Researcher: The target is a PepSY domain-containing protein from Hyphomicrobium: MHRLHRRCTFAAALFAMLAGGFAHADDVGPETAKRLLSEGRIKPLSEILDAVRSQVAGEMLEVELELEKTGYVYELKLLRPDGKVQEIEADAASGKILKIEDDD

The starting nanobody, numbered sequentially, is: EVQLQASGGGLVQAGGSLRLSCAASGSVSDIYEMAWYRQSPGKERELVAKSTSSGNSTADSVKGRFTISNDAAKNTVDLQMNSLKPEDTAVYYCNAVPEDDDTTPYKFHFVWGQGTQVTVSS

Computed backbone of the complex, before any changes:
């Protein structure tokens, strides 16, 4: 009775360690990104770029697709005319801009 | 690594035409978008026209006068500028958005060409 309880507790602790490792994976690869596009779960980059261009002035440098706690996001880096770099996050499913902040 | 070469700028009289050309070279993979931007004195850089696999578009300020076209075999995008006006005077910049589809994270890189001056005299 007590040994089986300890083994179950052991398994639960091991399970928690595996779940913790999972929480660190936030990069999205090309195969996953293209599958999400084909399933309609994220918007094409062109829609995101159009939305950002209409709201923010500057020279875009790069865009990454990431998985965050809130879901998939496009993270954009943009060089403003005043020389500051801004980071912009857009919700990949809706295309809405979530935040704009300096990249300091 | 993608490099852009822009050409075709210059001086032209109002009502005239110019054709800008932008060629991508180097480690060219799939290019998601090619575009032309311009920057007039005292103004911010603005998108003039873009070309993607899903279609082309032009800014309202040049609609009906400018046409973007691409040649995927040569990795080029051209901007035909007709009925030019003095307000079209600007430095024109080519831009490409290569898709970086063999690395993680999945990302897009923005590459800018050197500006080419277009001057429209009255």

Modeller: All structures and binding outcomes here are predictions from modelled complexes, not measurements.

Researcher: Does swapping the binder's Y to N at position 32 and T to P at position 104 improve the fit?

Modeller: Yes, predicted binding improves greatly, making this the current lead. In CDR1, N32 keeps tyrosine's contact with target L45 but loses those with S46. In CDR3, P104 keeps target G29 and leaves D27. Proline may usefully stiffen the loop, though neither swap can be credited alone.

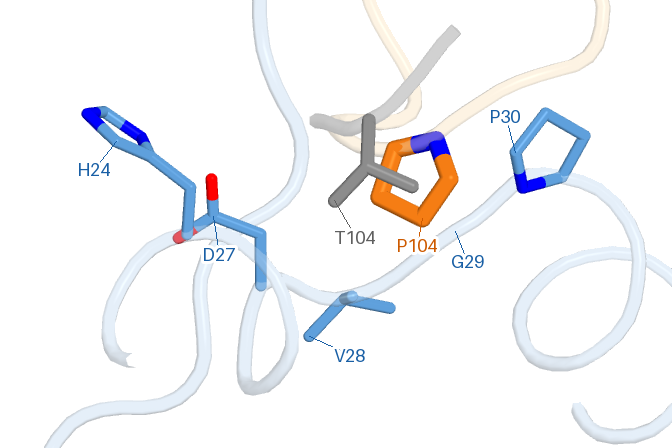
T to P at position 104, with the old side chain gray, the new orange, and target residues including D27 and G29 blue. Throughout, dashed lines are the polar contacts of just the one model drawn; the discussion ignores those that don't recur across predictions.

Researcher: What affinity change is expected from D to N at position 30 with Y to N at position 106?

Modeller: A large decrease, with no reliable pose. Binder D30 forms a salt bridge with target K34, while binder Y106 lies against target G29, P30, A33 and L65. Asparagine supplies neither the charge nor the broad ring, so either loss could matter.

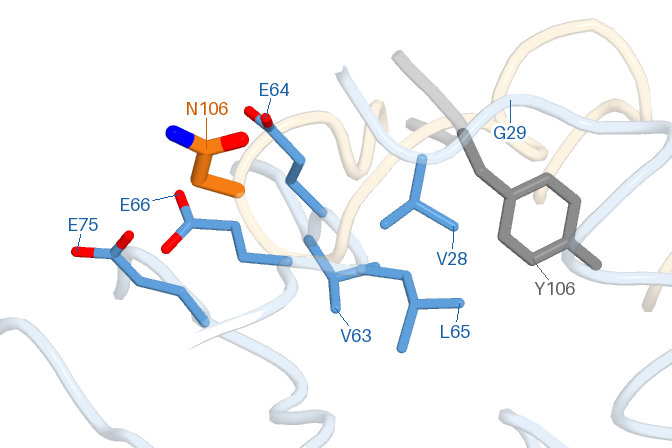
Y to N at position 106, overlaid on the lead's pose near target V28, G29 and L65.

Researcher: T to N at position 52 and E to L at position 99: keep or toss?

Modeller: Keep; predicted binding improves, and both carry forward. Position 52 still touches target S46, and position 99 target P30, while binder S54 gains a hydrogen bond to that serine. Leucine may suit the nonpolar proline ring better than glutamate does.

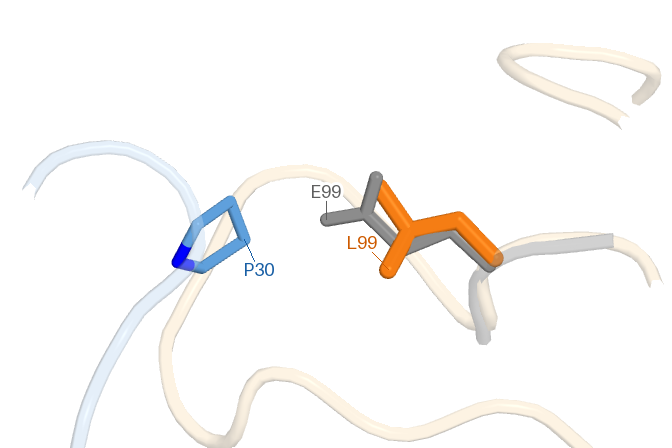
E to L at position 99, beside target P30.

Researcher: Do E to Y at position 33 and S to E at position 54 improve complementarity?

Modeller: No, modelled binding worsens sharply, and placement is uncertain. Tyrosine cannot reproduce binder E33's salt bridge with target R53. Glutamate replaces a small hydrogen-bond partner of target S46 and may be repelled by neighbouring E47.

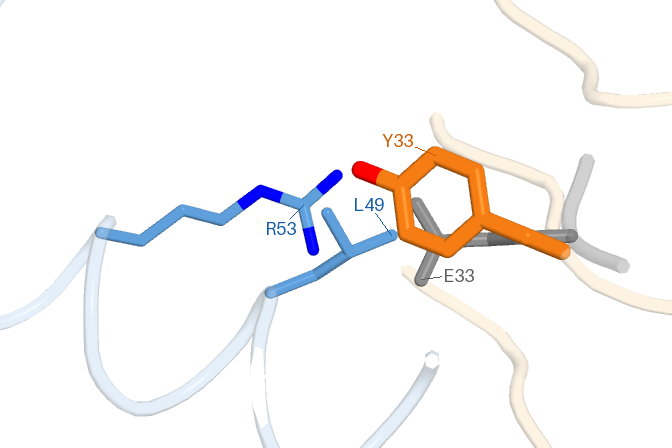
E to Y at position 33, overlaid on the lead's pose near target L49 and R53.

Researcher: How should affinity respond to K to W at position 107 and F to N at position 110?

Modeller: A steep drop is predicted, without a dependable pose. Binder K107 pairs with target E62 and E64, and binder F110 covers target L49, M60, L61 and E62. The swaps probably sacrifice both charge pairing and hydrophobic burial.

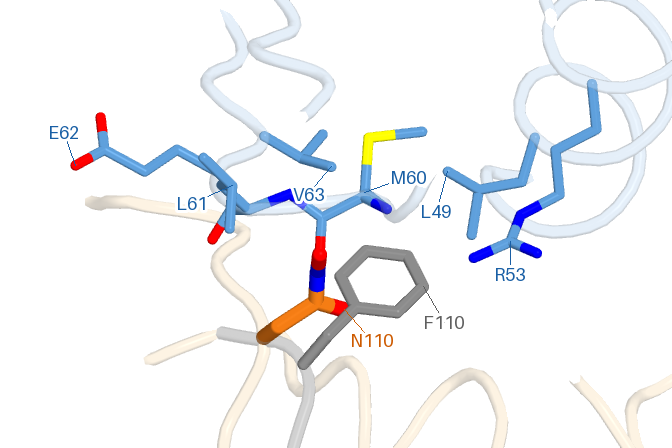
F to N at position 110, with target L49, M60 and L61.

Researcher: Keep or toss K to Q at position 50 with P to L at position 104?

Modeller: Toss; computed binding is far worse, and the pose is unresolved. Neutral glutamine gives up binder K50's salt bridge to target D50. Leucine may also loosen the loop where proline meets target D27 and G29.

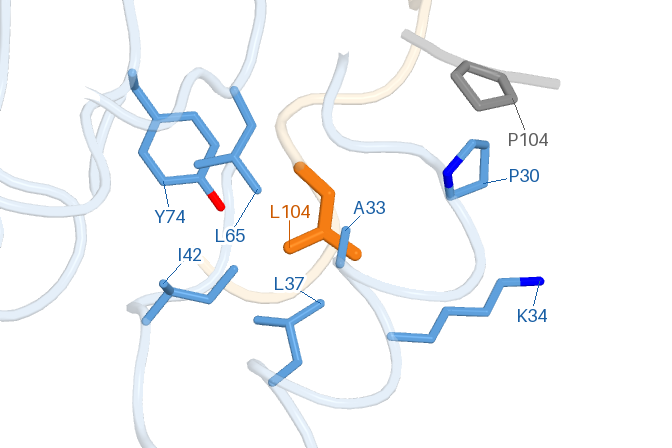
P to L at position 104, overlaid on the lead's pose with target P30, A33 and K34.

Researcher: Is the fit better with P to V at position 104 and Y to R at position 106?

Modeller: No, predicted binding is much weaker, with no trustworthy placement. Valine lacks proline's backbone constraint, and arginine would bring charge to the largely nonpolar patch around target A33 and L65. Either could be responsible.

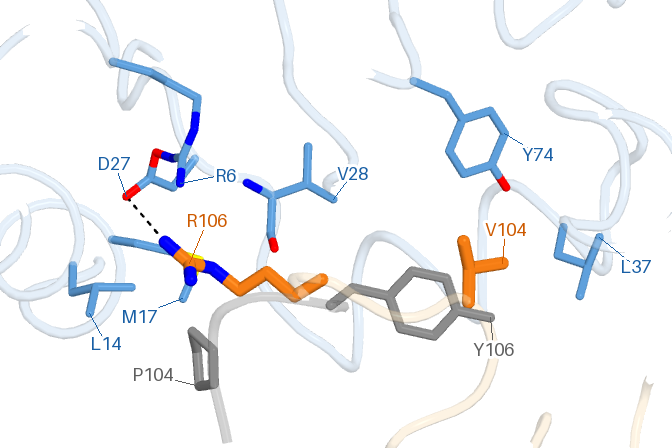
P to V at position 104 and Y to R at position 106, with target D27, V28, L37 and Y74.

Researcher: What is expected from N to Q at position 32 and E to F at position 33?

Modeller: A large loss of predicted affinity, leaving the geometry uncertain. Glutamine lengthens the side chain beside target L45, and phenylalanine cannot form a salt bridge with target R53. Removing binder E33's possible repulsion with target D50 apparently fails to compensate.

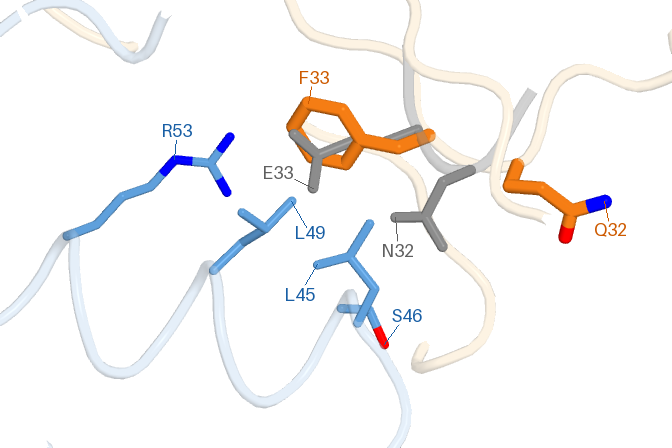
N to Q at position 32 and E to F at position 33, overlaid on the lead's pose near target L45 and R53.

Researcher: N to Y at position 52 and Y to R at position 106: worth keeping?

Modeller: Toss them; modelled binding falls steeply, and no clear pose emerges. Tyrosine might crowd target S46, while arginine again replaces the ring resting on target P30, A33 and L65.

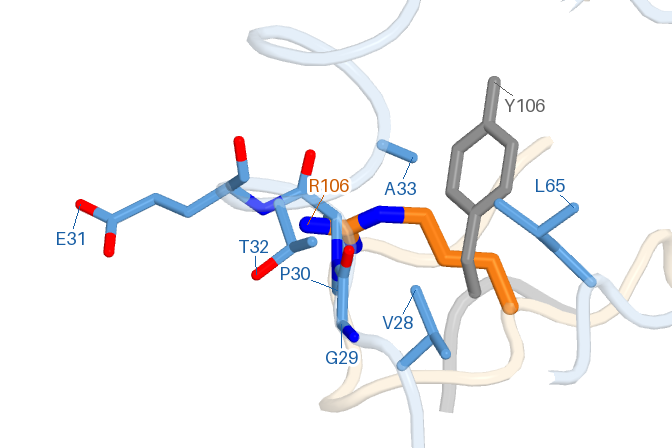
Y to R at position 106, overlaid on the lead's pose near target P30, A33 and L65.

Researcher: Do Y to H at position 106 and F to W at position 108 improve the interface?

Modeller: No, predicted binding worsens greatly. H106 retains target P30, A33 and L65 but loses G29 and the backbone hydrogen bond to V28. W108 adds target L65 and Y74 to phenylalanine's L45 and V63. However, binder L99 and P104 lose target P30 and G29 respectively, suggesting that the loop shifts unfavourably.

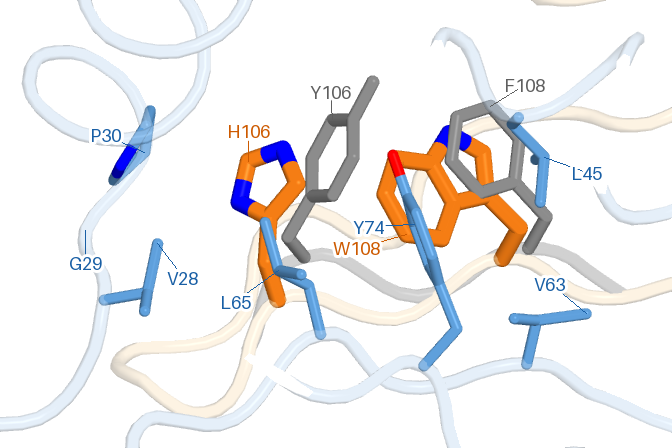
Y to H at position 106 and F to W at position 108, with target V28, L45, L65 and Y74.

Researcher: What happens to affinity with Y to H at position 106 and F to M at position 108?

Modeller: A large decrease is expected, with no credible pose. Histidine offers less nonpolar surface than tyrosine, and flexible methionine may cover target L45 and V63 less well than a flat ring.

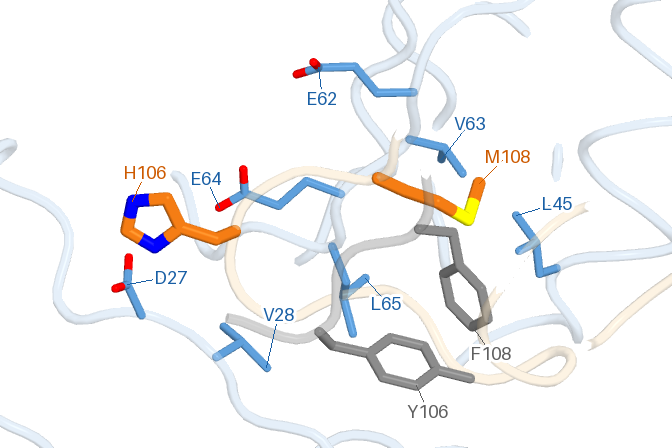
Y to H at position 106 and F to M at position 108, overlaid on the lead's pose near target L45, V63 and L65.

Researcher: D to S at position 102 and P to S at position 104: keep or toss?

Modeller: Toss; computed binding is much poorer. Position 102 only grazes target P30 either way. Proline rests against target D27 and G29, whereas S104 merely brushes that stretch, so lost packing and rigidity are plausible causes.

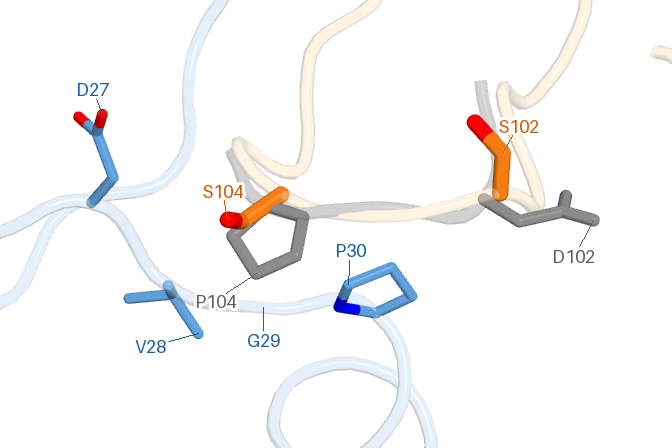
D to S at position 102 and P to S at position 104, with target D27 through P30.

Researcher: Do S to L at position 54 and T to M at position 103 improve complementarity?

Modeller: Yes, predicted binding improves, and both join the current lead. L54 trades a hydrogen bond with target S46 for packing against S46 and E47, while binder N32 gains a hydrogen bond to that serine. Position 103 still only skims target P30. Leucine's added surface may explain the gain, but it is not tested alone.

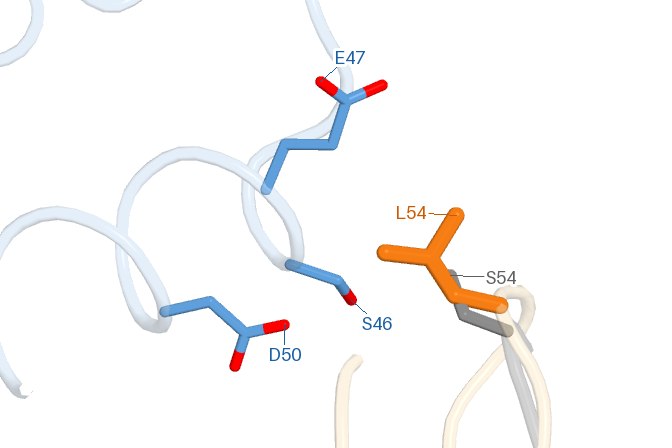
S to L at position 54, with target S46, E47 and D50.

Researcher: What change is expected for L to E at position 54 with Y to H at position 106?

Modeller: A large fall in predicted affinity, without a settled pose. Glutamate would put negative charge beside target E47, and histidine shrinks the ring covering target G29, P30, A33 and L65. Both could hurt.

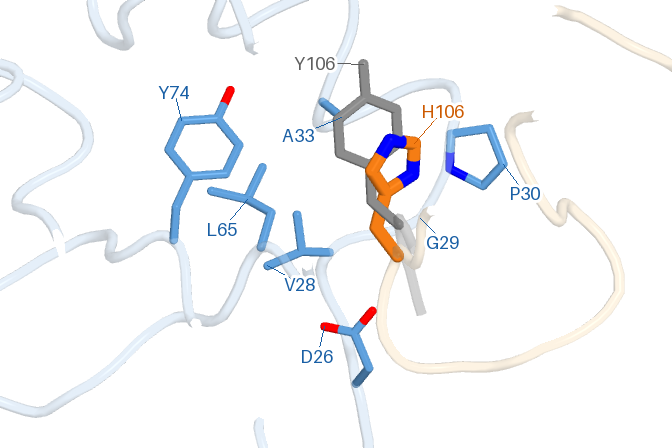
Y to H at position 106, with target P30, A33 and L65.

Researcher: Keep or toss Y to Q at position 106 with H to D at position 109?

Modeller: Toss; modelled binding is far weaker, and the arrangement is uncertain. Glutamine removes the aromatic ring. Binder H109 touches and hydrogen-bonds to target E62, which would probably repel aspartate.

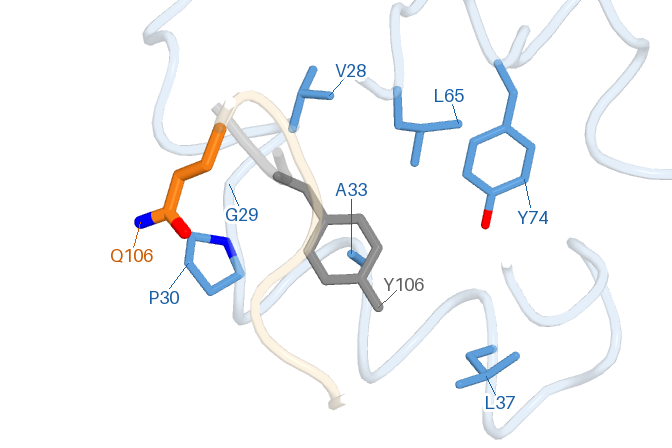
Y to Q at position 106, with target G29, A33 and L65.

Researcher: Does the fit improve with D to F at position 102 and Y to W at position 106?

Modeller: No, predicted binding drops sharply, with no reliable placement. Binder D102 hardly reaches target P30, so phenylalanine may have little to bury against. Tryptophan may be too bulky for tyrosine's site.

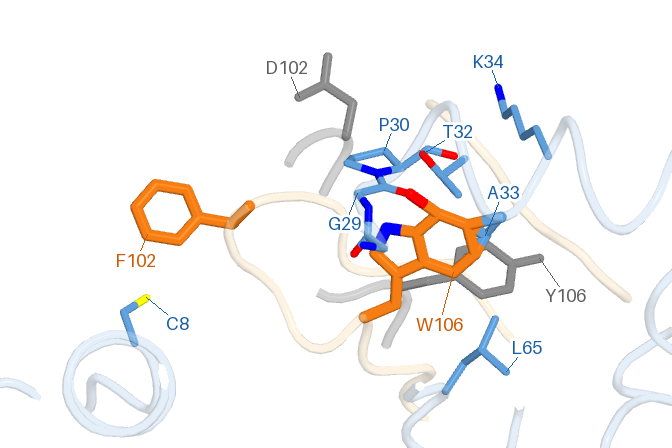
D to F at position 102 and Y to W at position 106, with target P30, A33 and L65.

Researcher: How should affinity change with N to D at position 32 and K to T at position 50?

Modeller: A large decrease is predicted, and the pose is undetermined. Aspartate adds charge where binder N32 meets target L45 and S46, while threonine drops the salt bridge to target D50. A more negative binder probably suits this helix, with its two acidic residues, poorly.

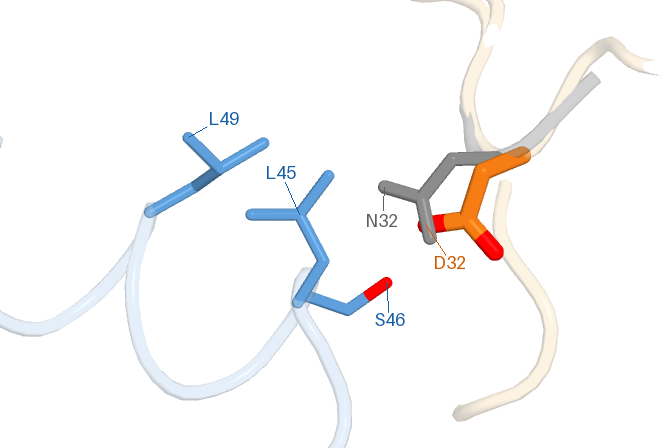
N to D at position 32, overlaid on the lead's pose near target L45, S46 and L49.

Researcher: P to Q at position 105 and Y to Q at position 106: keep or toss?

Modeller: Toss; computed binding worsens greatly, with no convincing pose. Binder P105 sits against target D27 and E64, and may position binder Y106 for its backbone hydrogen bonds with target V28 and L65. Two flexible glutamines probably lose that shape.

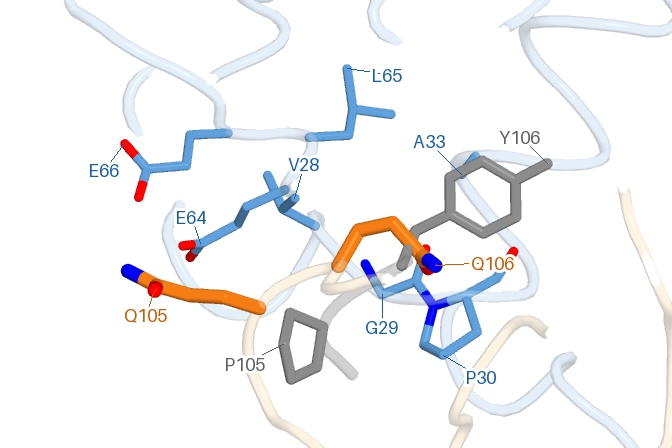
P to Q at position 105 and Y to Q at position 106, with target V28, E64 and L65.

Researcher: Do S to G at position 53 and F to I at position 110 improve the interface?

Modeller: No, predicted binding is far worse, and placement is unclear. Binder S53 scarcely contacts target S46, though glycine could loosen CDR2. Isoleucine remains hydrophobic, but its shorter, branched shape may not span target L49 and M60 as phenylalanine does.

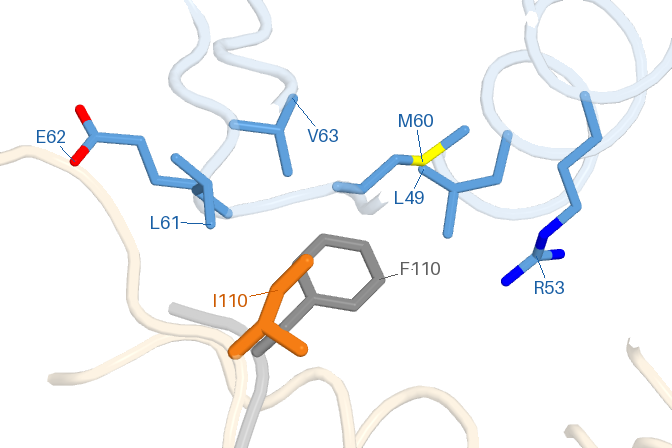
F to I at position 110, overlaid on the lead's pose near target L49, M60 and L61.

Researcher: Which design comes out best overall?

Modeller: The lead from step 13, carrying N32, N52, L54, L99, M103 and P104. It is predicted to bind far better than the start, with a confidently modelled interface. Its sequence is: EVQLQASGGGLVQAGGSLRLSCAASGSVSDINEMAWYRQSPGKERELVAKSNSLGNSTADSVKGRFTISNDAAKNTVDLQMNSLKPEDTAVYYCNAVPLDDDMPPYKFHFVWGQGTQVTVSS

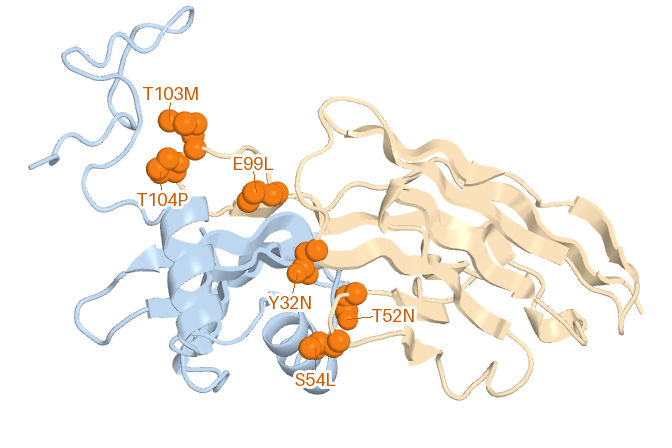
The final complex, with the target pale blue, the binder pale orange and side chains that differ from the start as orange spheres.

Researcher: What does this target want from a binder?

Modeller: The predictions favour a CDR3 that pairs with the target's strand, with binder Y106, F108 and F110 making backbone hydrogen bonds to target L65, V63 and L61 while their rings cover nonpolar surface. Prolines at binder positions 104 and 105 probably hold the loop's shape.

Around that core, they favour matched charges: binder E33 with target R53, binder K50 with target D50, and binder K107 with target E62 and E64. Binder Y37, H109 and W112 add hydrogen bonds to target R53, E62 and E59. At the edges, the preferred design has neutral asparagines at 32 and 52 near target S46, and leucines at 54 and 99 against target E47 and P30.

They disfavour removing those salt bridges, adding acids at binder positions 32, 54 or 109, and replacing the loop's prolines or three core aromatics, even with similar residues. Every swap comes paired with another, so these individual preferences remain inferences.